Researcher: A lone tryptophan stands out in the binding site of this target, a four helix bundle protein from the Patescibacteria group.

The target sequence is: MGDQFIEATDSVGANIAEGYGRFHYLDRIKFLYNARGSLLESKHWFNLLNNRGSIREEHKKEYLTTYKNLKPALNGLINSIYKNKKS

The starting design, a 92-residue minibinder, is: MSEQEQLIIELGGLISAFLGLPAVDEKNAKKTAKNFLKLLRPFIFVLSPKDKKKFKKIVEKAAKKIEKEEKDPISEIYYQFLKEVIKLLEEN

The two are predicted to dock like this:
Amino acid sequence: MGDQFIEATDSVGANIAEGYGRFHYLDRIKFLYNARGSLLESKHWFNLLNNRGSIREEHKKEYLTTYKNLKPALNGLINSIYKNKKS
Amino acid sequence: MSEQEQLIIELGGLISAFLGLPAVDEKNAKKTAKNFLKLLRPFIFVLSPKDKKKFKKIVEKAAKKIEKEEKDPISEIYYQFLKEVIKLLEEN
Repeated sequence: MGDQFIEATDSVGANIAEGYGRFHYLDRIKFLYNARGSLLESKHWFNLLNNRGSIREEHKKEYLTTYKNLKPALNGLINSIYKNKKS
Repeated sequence: MSEQEQLIIELGGLISAFLGLPAVDEKNAKKTAKNFLKLLRPFIFVLSPKDKKKFKKIVEKAAKKIEKEEKDPISEIYYQFLKEVIKLLEEN
């Protein structure tokens, strides 16, 4: 348990730094797919925490509105890059 | 691992994913950063004070690691996004 968490948290810091400044086209596609996955996972967490009453009411509308806008925008960006790569 | 620890990992993933996103210009980068802060805010506020401090150290360590890199205007916006995340972690 503790070893697993320590390894995971070390990885978080490294992933943040890597995301900040390192992009080639291939790396960008990886981050776009990772971003879509992370966005979907955040919705799972939102549902879980909201069902338990843990989410502040003023944050619910803000999160859902933002998620609703970002999901199709991110999918569109991924599709655009994917089409260009195939061509 | 605990639910709080799992949430910290998810928050790290969202931050990492955002920092890797392409931006067309400064306006796009600023708008995207604001949107990601809005996504993060409800989860940050669920963290206990202990776990907020733990996550703050993680984000600060990452920000320190990239602090000395050369920054163009868009990269500077992304760096300031990390500073805003730290500020949220310092709030009630």

Modeller: Every structure and outcome here comes from comparing computed models of the complex, and none is measured.

Researcher: Would the binder variant p.Leu82Met be preferred over the starting design for engaging the target?

Modeller: Yes, it is predicted to bind better and becomes the current lead. Leu82, in binder helix 4, rests against target Ile16, which methionine only grazes. Binder Ser75 gains a hydrogen bond to target Tyr20, while some packing elsewhere is lost. The contacts at position 82 itself don't explain the gain.

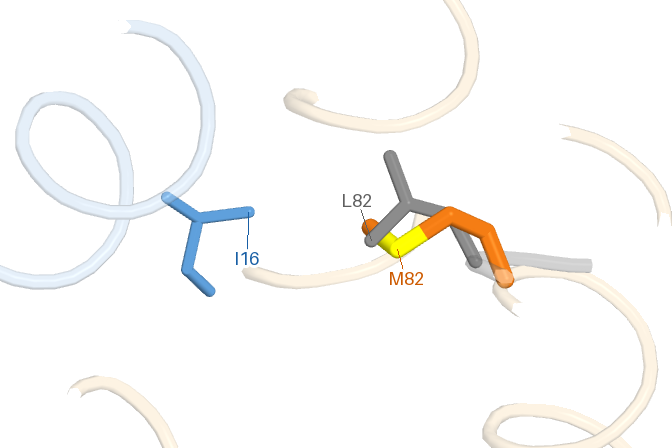
p.Leu82Met beside target Ile16, with the old side chain gray, the new one orange and the target blue. Throughout, dashed lines are the polar contacts of just the one model drawn; the text goes by what most predictions agree on, which may be fewer bonds.

Researcher: In the model, does p.Glu3Asp tighten or loosen the complex?

Modeller: It loosens the modelled complex, so Glu3 stays. Either acid at this spot in binder helix 1 lies against target Trp45 and forms a salt bridge with target Arg52. The shorter aspartate may pair less comfortably, though the contacts show no clear cause.

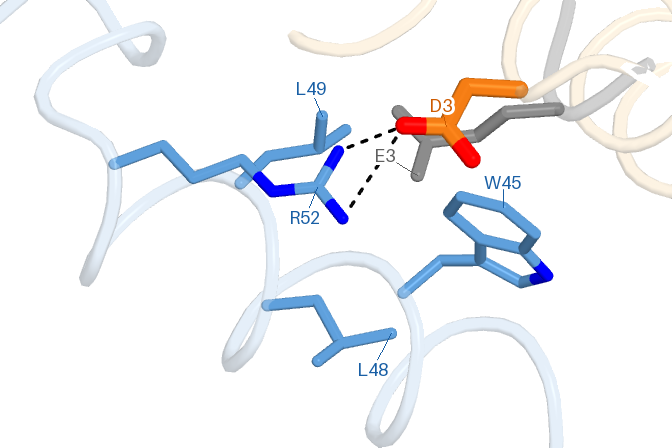
p.Glu3Asp with target Trp45, Leu49 and Arg52.

Researcher: Tell me plainly whether p.Phe43Tyr helps or harms binding.

Modeller: It greatly harms predicted binding and is dropped. Phe43, in binder helix 2, nestles among target Ser42, Trp45, Phe46, Leu49 and Tyr63. Tyrosine adds a hydrogen bond to the Ser42 backbone but loses Phe46, and binder Val46 parts from target Leu49. This largely hydrophobic pocket probably accommodates a hydroxyl poorly.

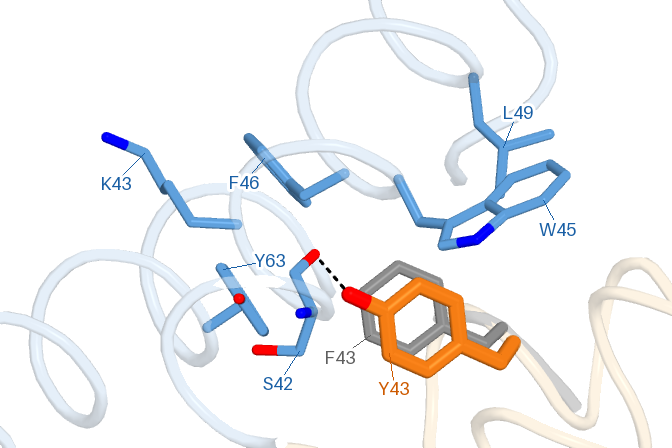
p.Phe43Tyr among target Ser42, Trp45, Phe46, Leu49 and Tyr63.

Researcher: What is the impact of p.Leu39Ile + p.Ala62Lys on binding strength?

Modeller: Predicted strength increases, and both mutations join the current lead. In binder helix 2, Ile39 keeps target Leu39, Tyr63, Thr66 and Tyr67 but gives up Leu70. In helix 3, Ala62 touched target Ile16, whereas lysine just brushes target Asp10. The binder shifts, bringing its Leu7 onto target Leu49 and its Leu21 onto target Ala35 and Leu74. This variant alone cannot apportion the credit.

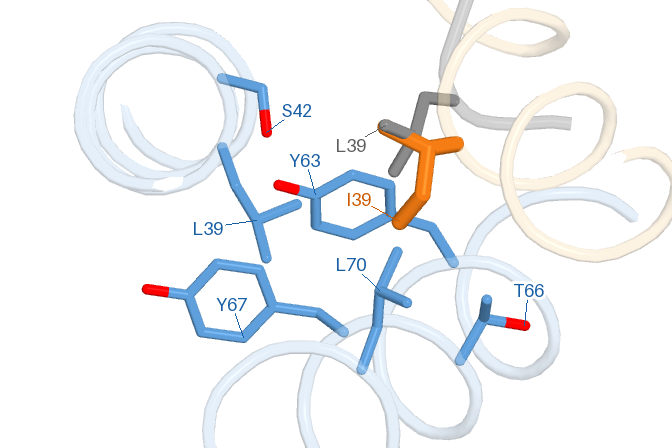
p.Leu39Ile with target Leu39, Tyr63, Thr66, Tyr67 and Leu70.

Researcher: Would p.Gln6Ala likely compromise the binder's hold?

Modeller: Unlikely; the predicted hold stays about the same, and the current lead keeps Gln6. The pose moves, but alanine in helix 1 still meets target Trp45 as glutamine did, suggesting that the amide adds little.

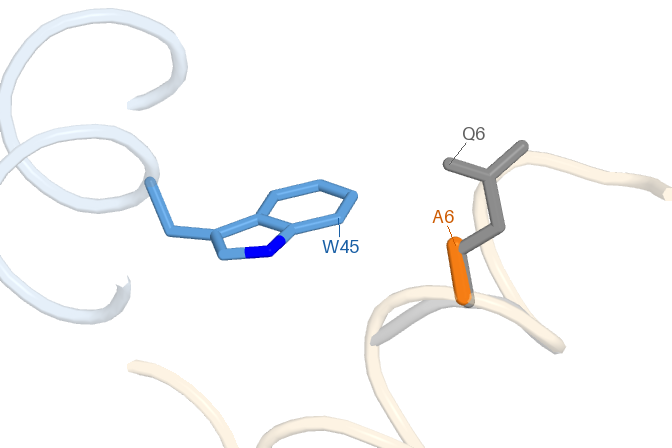
p.Gln6Ala beside target Trp45, with the old binder overlaid on the new pose.

Researcher: What is your best estimate for p.Gly12Leu: does it strengthen, weaken or preserve binding?

Modeller: It weakens it sharply, by this estimate, and is not kept. Gly12 in binder helix 1 has no consistent target partner, and with leucine the model finds no reliable placement for the binder. Leucine may fit badly here, but there are no contacts to show why.

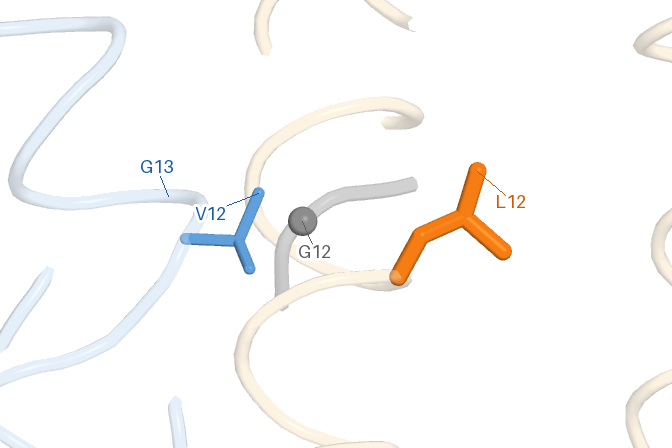
p.Gly12Leu near target Val12 and Gly13, with the variant overlaid on the earlier pose.

Researcher: Would p.Glu10Phe + p.Ile15Met be preferred over the current lead?

Modeller: No; neither design is predicted to bind better, so the current lead stands. In binder helix 1, Phe10 covers target Glu41, Ser42 and Trp45 as glutamate did, but lacks its hydrogen bond to the Ser42 backbone. Position 15 makes no lasting contact either way. The ring's broad surface might offset the lost bond in the shifted pose.

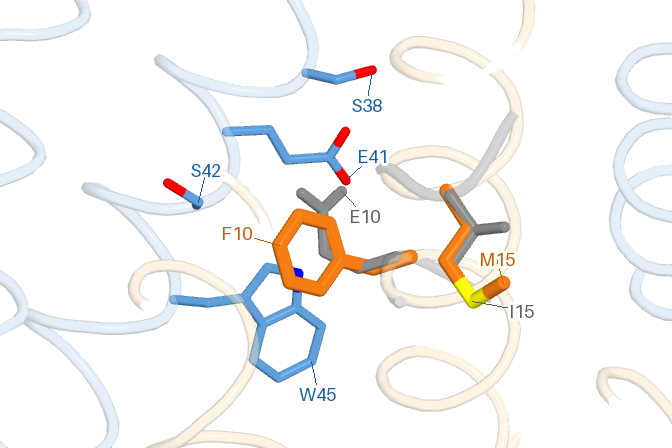
p.Glu10Phe + p.Ile15Met with target Glu41, Ser42 and Trp45, the old binder overlaid on the new pose.

Researcher: Does the reversion p.Ile39Leu tighten or loosen the modelled complex?

Modeller: Neither; predicted binding is about unchanged, and Ile39 stays. Leucine regains target Leu70, while binder Leu7 and Leu21 lose the contacts they had picked up. Both isomers seem to serve, which points to Lys62 for the earlier gain, although its faint contact hardly explains it.

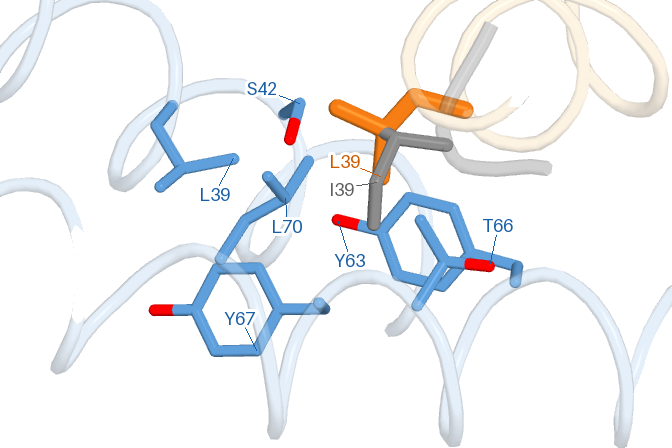
p.Ile39Leu with target Leu39, Tyr63, Thr66, Tyr67 and Leu70.

Researcher: Plainly, does p.Ile8Leu + p.Ile58Gly help or harm?

Modeller: Neither, really, in the prediction, and the pair is not adopted. Binder positions 8 in helix 1 and 58 in helix 3 have no persistent target contact before or after. That may be why even glycine, which usually destabilizes helices, makes little difference.

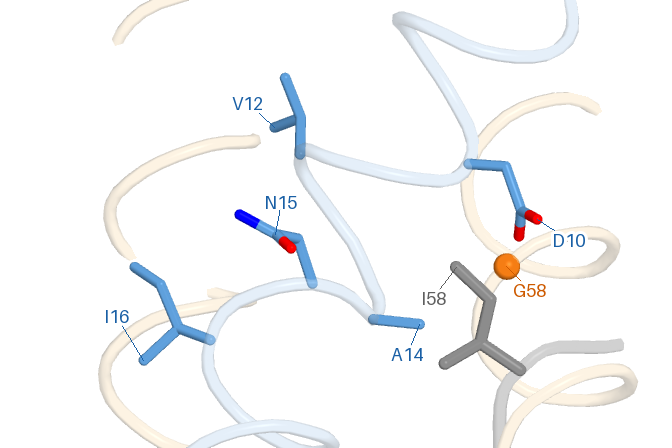
p.Ile58Gly with target Asp10, Val12 and Ile16.

Researcher: How does p.Glu3Phe + p.Val46Ser affect binding strength?

Modeller: Computed strength falls steeply, and both are discarded. Binder Glu3 lay against target Trp45 and paired with Arg52, while Val46 in helix 2 touched target Leu49 and Ser54. The variant has no dependable pose. Phenylalanine cannot form the salt bridge and serine offers less nonpolar surface, so either could be responsible.

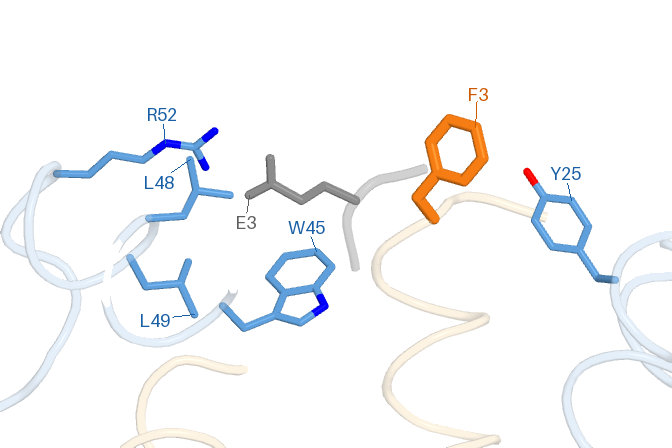
p.Glu3Phe near target Trp45 and Arg52, with the variant overlaid on the earlier pose.

Researcher: Is p.Phe43Tyr + p.Phe45Asn likely to compromise the hold?

Modeller: Yes, severely, in the prediction, so the current lead stands. Binder Phe43 filled the pocket beside target Trp45, and binder Phe45 lay against target Arg56 and His59. Now the model cannot settle on a complex. Tyr43 was already damaging alone, so the cost of Asn45 is unknown.

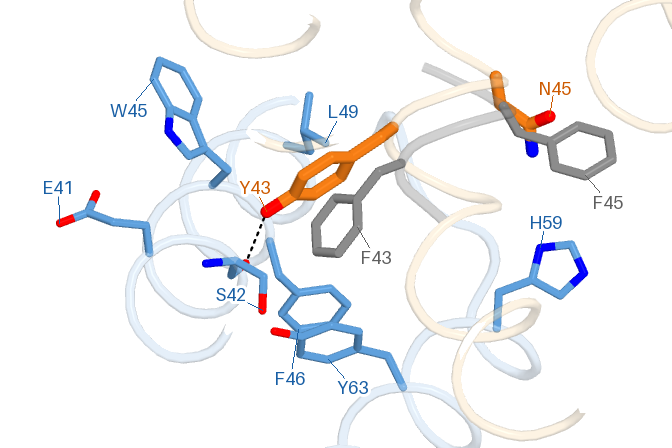
p.Phe43Tyr + p.Phe45Asn with target Trp45, Phe46, His59 and Tyr63.

Researcher: Would you estimate that p.Lys38Glu + p.Val46Thr strengthens, weakens or preserves binding?

Modeller: It weakens it greatly, by this estimate, and neither is kept. In binder helix 2, Lys38 lay along target Glu62 and Thr66, and Val46 met target Leu49 and Ser54. No trustworthy pose emerges. Glutamate might repel Glu62, and threonine would put a hydroxyl near Leu49, but the effects can't be separated.

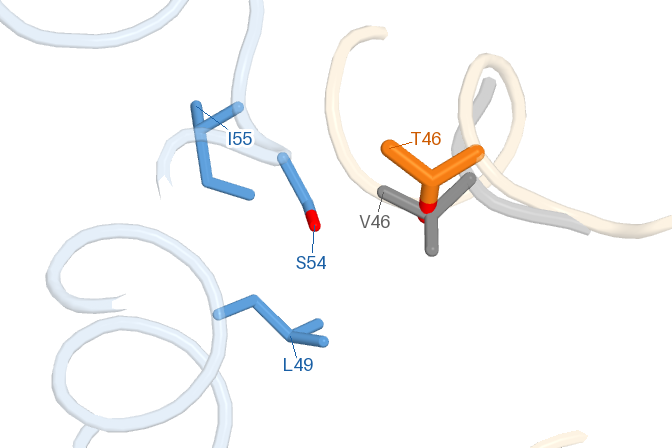
p.Val46Thr near target Leu49, Ser54 and Ile55, with the variant overlaid on the earlier pose.

Researcher: Would p.Leu14Arg be preferred for engaging the target?

Modeller: No, the current lead is predicted to bind far better. Leu14 in binder helix 1 sits against target Ser38 and Ser42. Arginine hydrogen bonds to the Ser38 backbone, but the binder shifts and its Glu10 loses both packing and hydrogen bonding with Ser42. The long, charged side chain probably suits this close approach poorly.

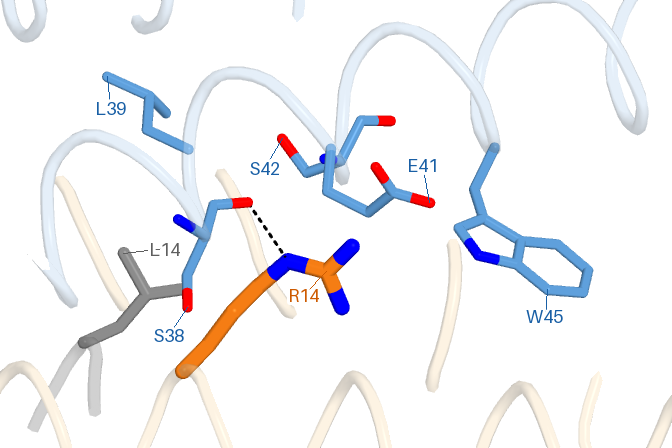
p.Leu14Arg with target Ser38, Glu41 and Ser42.

Researcher: Does p.Gly13Val tighten or loosen the complex?

Modeller: It loosens the modelled complex a great deal, so Gly13 stays. This glycine in binder helix 1 makes a backbone hydrogen bond to target Ser38. Valine loses the bond and only skims target Val12 and Ser38. Its branched side chain plausibly holds the backbone away.

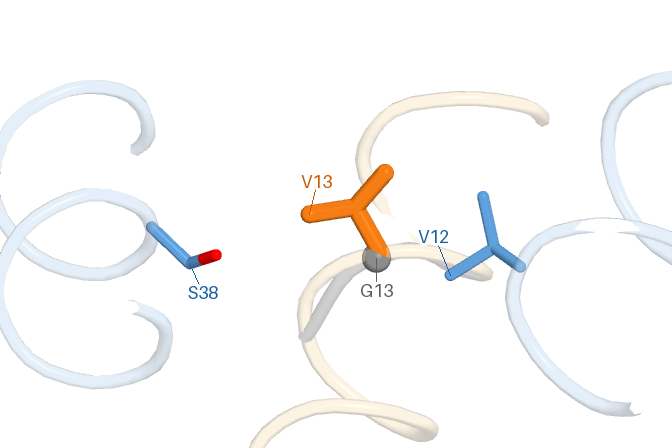
p.Gly13Val with target Val12 and Ser38, the old binder overlaid on the new pose.

Researcher: Does p.Glu5His + p.Gln6Arg + p.Leu14Gln + p.Asp51Glu help or harm?

Modeller: It harms predicted binding, and the set is dropped. In binder helix 1, His5 gains contacts that glutamate lacked, with target Gln4 and the Met1 backbone, and Arg6 keeps target Trp45. Position 51 in helix 3 stays unengaged. Gln14 retains target Ser38 but loses Ser42, and binder Glu10 also loses its packing there. That echoes Arg14, though no single mutation can be blamed.

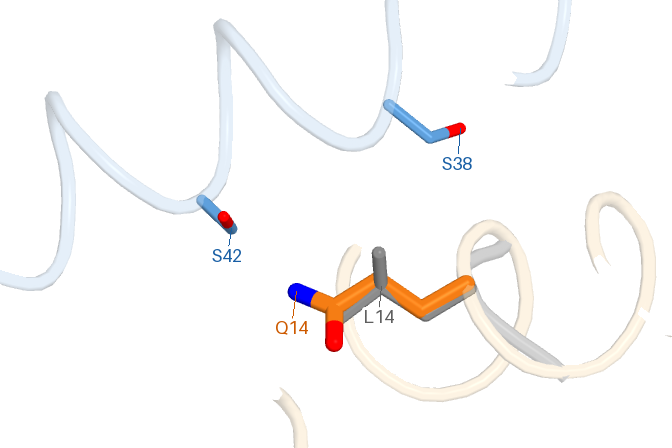
p.Leu14Gln with target Ser38 and Ser42, the old binder overlaid on the new pose.

Researcher: What does p.Gly12Tyr + p.Leu21Tyr + p.Lys38Ala + p.Lys65Asn do to binding strength?

Modeller: Predicted strength increases, making this the current lead. In a shifted pose, binder Tyr12 reaches target Thr9, so the Leu12 result was no general ban on bulk. In a binder loop, Leu21 touched target Ala35 and Leu74, whereas Tyr21 spreads over Leu70, Leu74 and Leu77, a nonpolar patch that should suit a ring. Binder Ala38 keeps target Glu62 and Thr66, and Asn65 in helix 3 newly grazes target Glu18. The added aromatic packing may help, but no mutation is isolated.

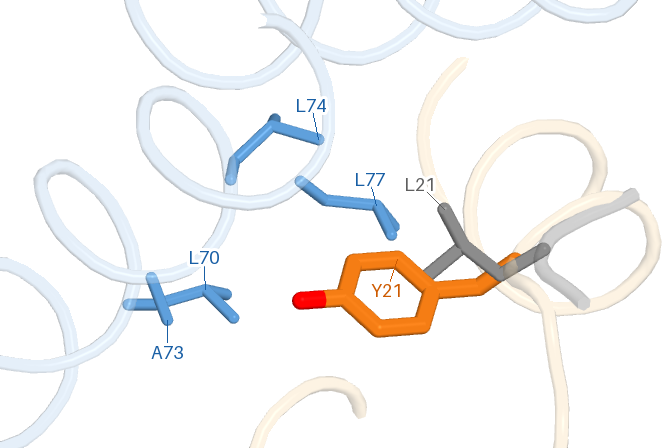
p.Leu21Tyr with target Leu70, Leu74 and Leu77, the old binder overlaid on the new pose.

Researcher: Would p.Gly20Ala compromise the hold?

Modeller: Yes, the predicted hold is much weaker, so Gly20 stays. It ends binder helix 1 without a stable target contact, and the alanine variant cannot be placed with confidence. Contacts don't explain this; glycine may permit a backbone turn that positions the following loop.

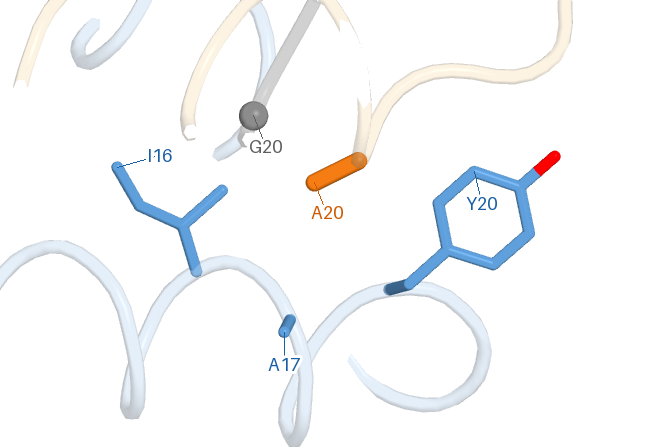
p.Gly20Ala with target Ile16, Ala17 and Tyr20.

Researcher: By your estimate, does p.Glu10Val strengthen, weaken or preserve binding?

Modeller: It is expected to weaken it greatly and is not kept. Valine in binder helix 1 still meets target Glu41 and Ser42, but loses Trp45 and the hydrogen bond to the Ser42 backbone. The Phe10 variant also lacked that bond and was tolerated, so reaching Trp45 may matter more.

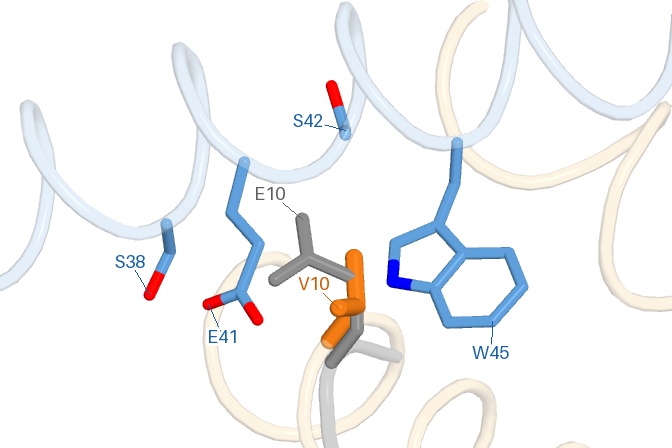
p.Glu10Val with target Glu41, Ser42 and Trp45.

Researcher: Would p.Leu19Met + p.Ile39Leu + p.Phe43Val + p.Val46Gln be preferred over the current lead?

Modeller: No, the current lead is predicted to bind far better. The variant yields no credible pose. Binder Leu19, in helix 1, only brushed target Ala17, and leucine at binder position 39 was tolerated before. Suspicion therefore falls on valine underfilling the pocket that held Phe43, or on polar Gln46 beside target Leu49, without proof for either.

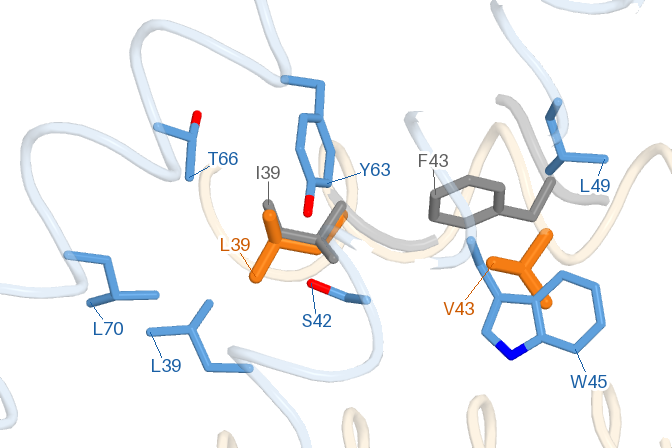
p.Ile39Leu + p.Phe43Val with target Leu39, Trp45, Leu49 and Tyr63.

Researcher: Which design comes out best overall?

Modeller: The one carrying p.Gly12Tyr + p.Leu21Tyr + p.Lys38Ala + p.Leu39Ile + p.Ala62Lys + p.Lys65Asn + p.Leu82Met. It is predicted to bind far better than the start, with a confidently modelled interface.

Its sequence is: MSEQEQLIIELYGLISAFLGYPAVDEKNAKKTAKNFLAILRPFIFVLSPKDKKKFKKIVEKKAKNIEKEEKDPISEIYYQFMKEVIKLLEEN

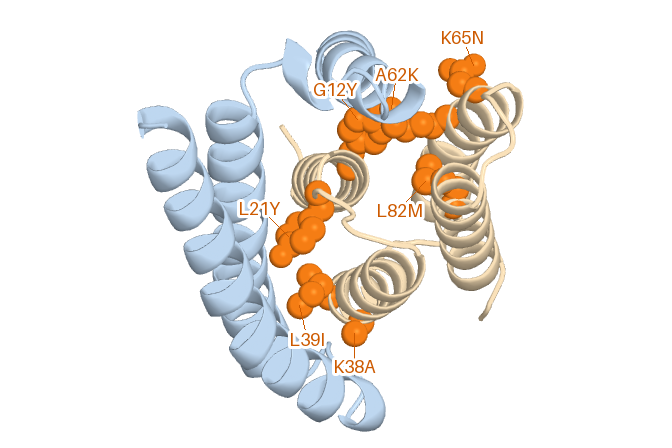
The whole final complex, with the target pale blue, the binder pale orange and side chains that differ from the start as orange spheres.

Researcher: So what does this target want from a binder?

Modeller: The predictions favor an interface carried by binder helices 1 and 2 around target Trp45. Helix 1 does best with Glu3 paired to target Arg52, a side chain at position 10 long enough to reach the tryptophan, and nonpolar Leu14 against target Ser38 and Ser42. In helix 2, they favor Phe43 in the hydrophobic pocket, isoleucine or leucine at 39, and probably nonpolar Val46. Binder Tyr12 and Tyr21 extend the packing, though their support comes only from a combined variant.

The predictions argue for keeping binder Gly13 and Gly20, and against a hydroxyl on the ring at 43, arginine at 14, valine at 10, a shorter acid at 3, leucine at 12 and possibly an acid at 38. At positions 14 and 43, they prefer the existing nonpolar fit to a new hydrogen bond that disturbs it.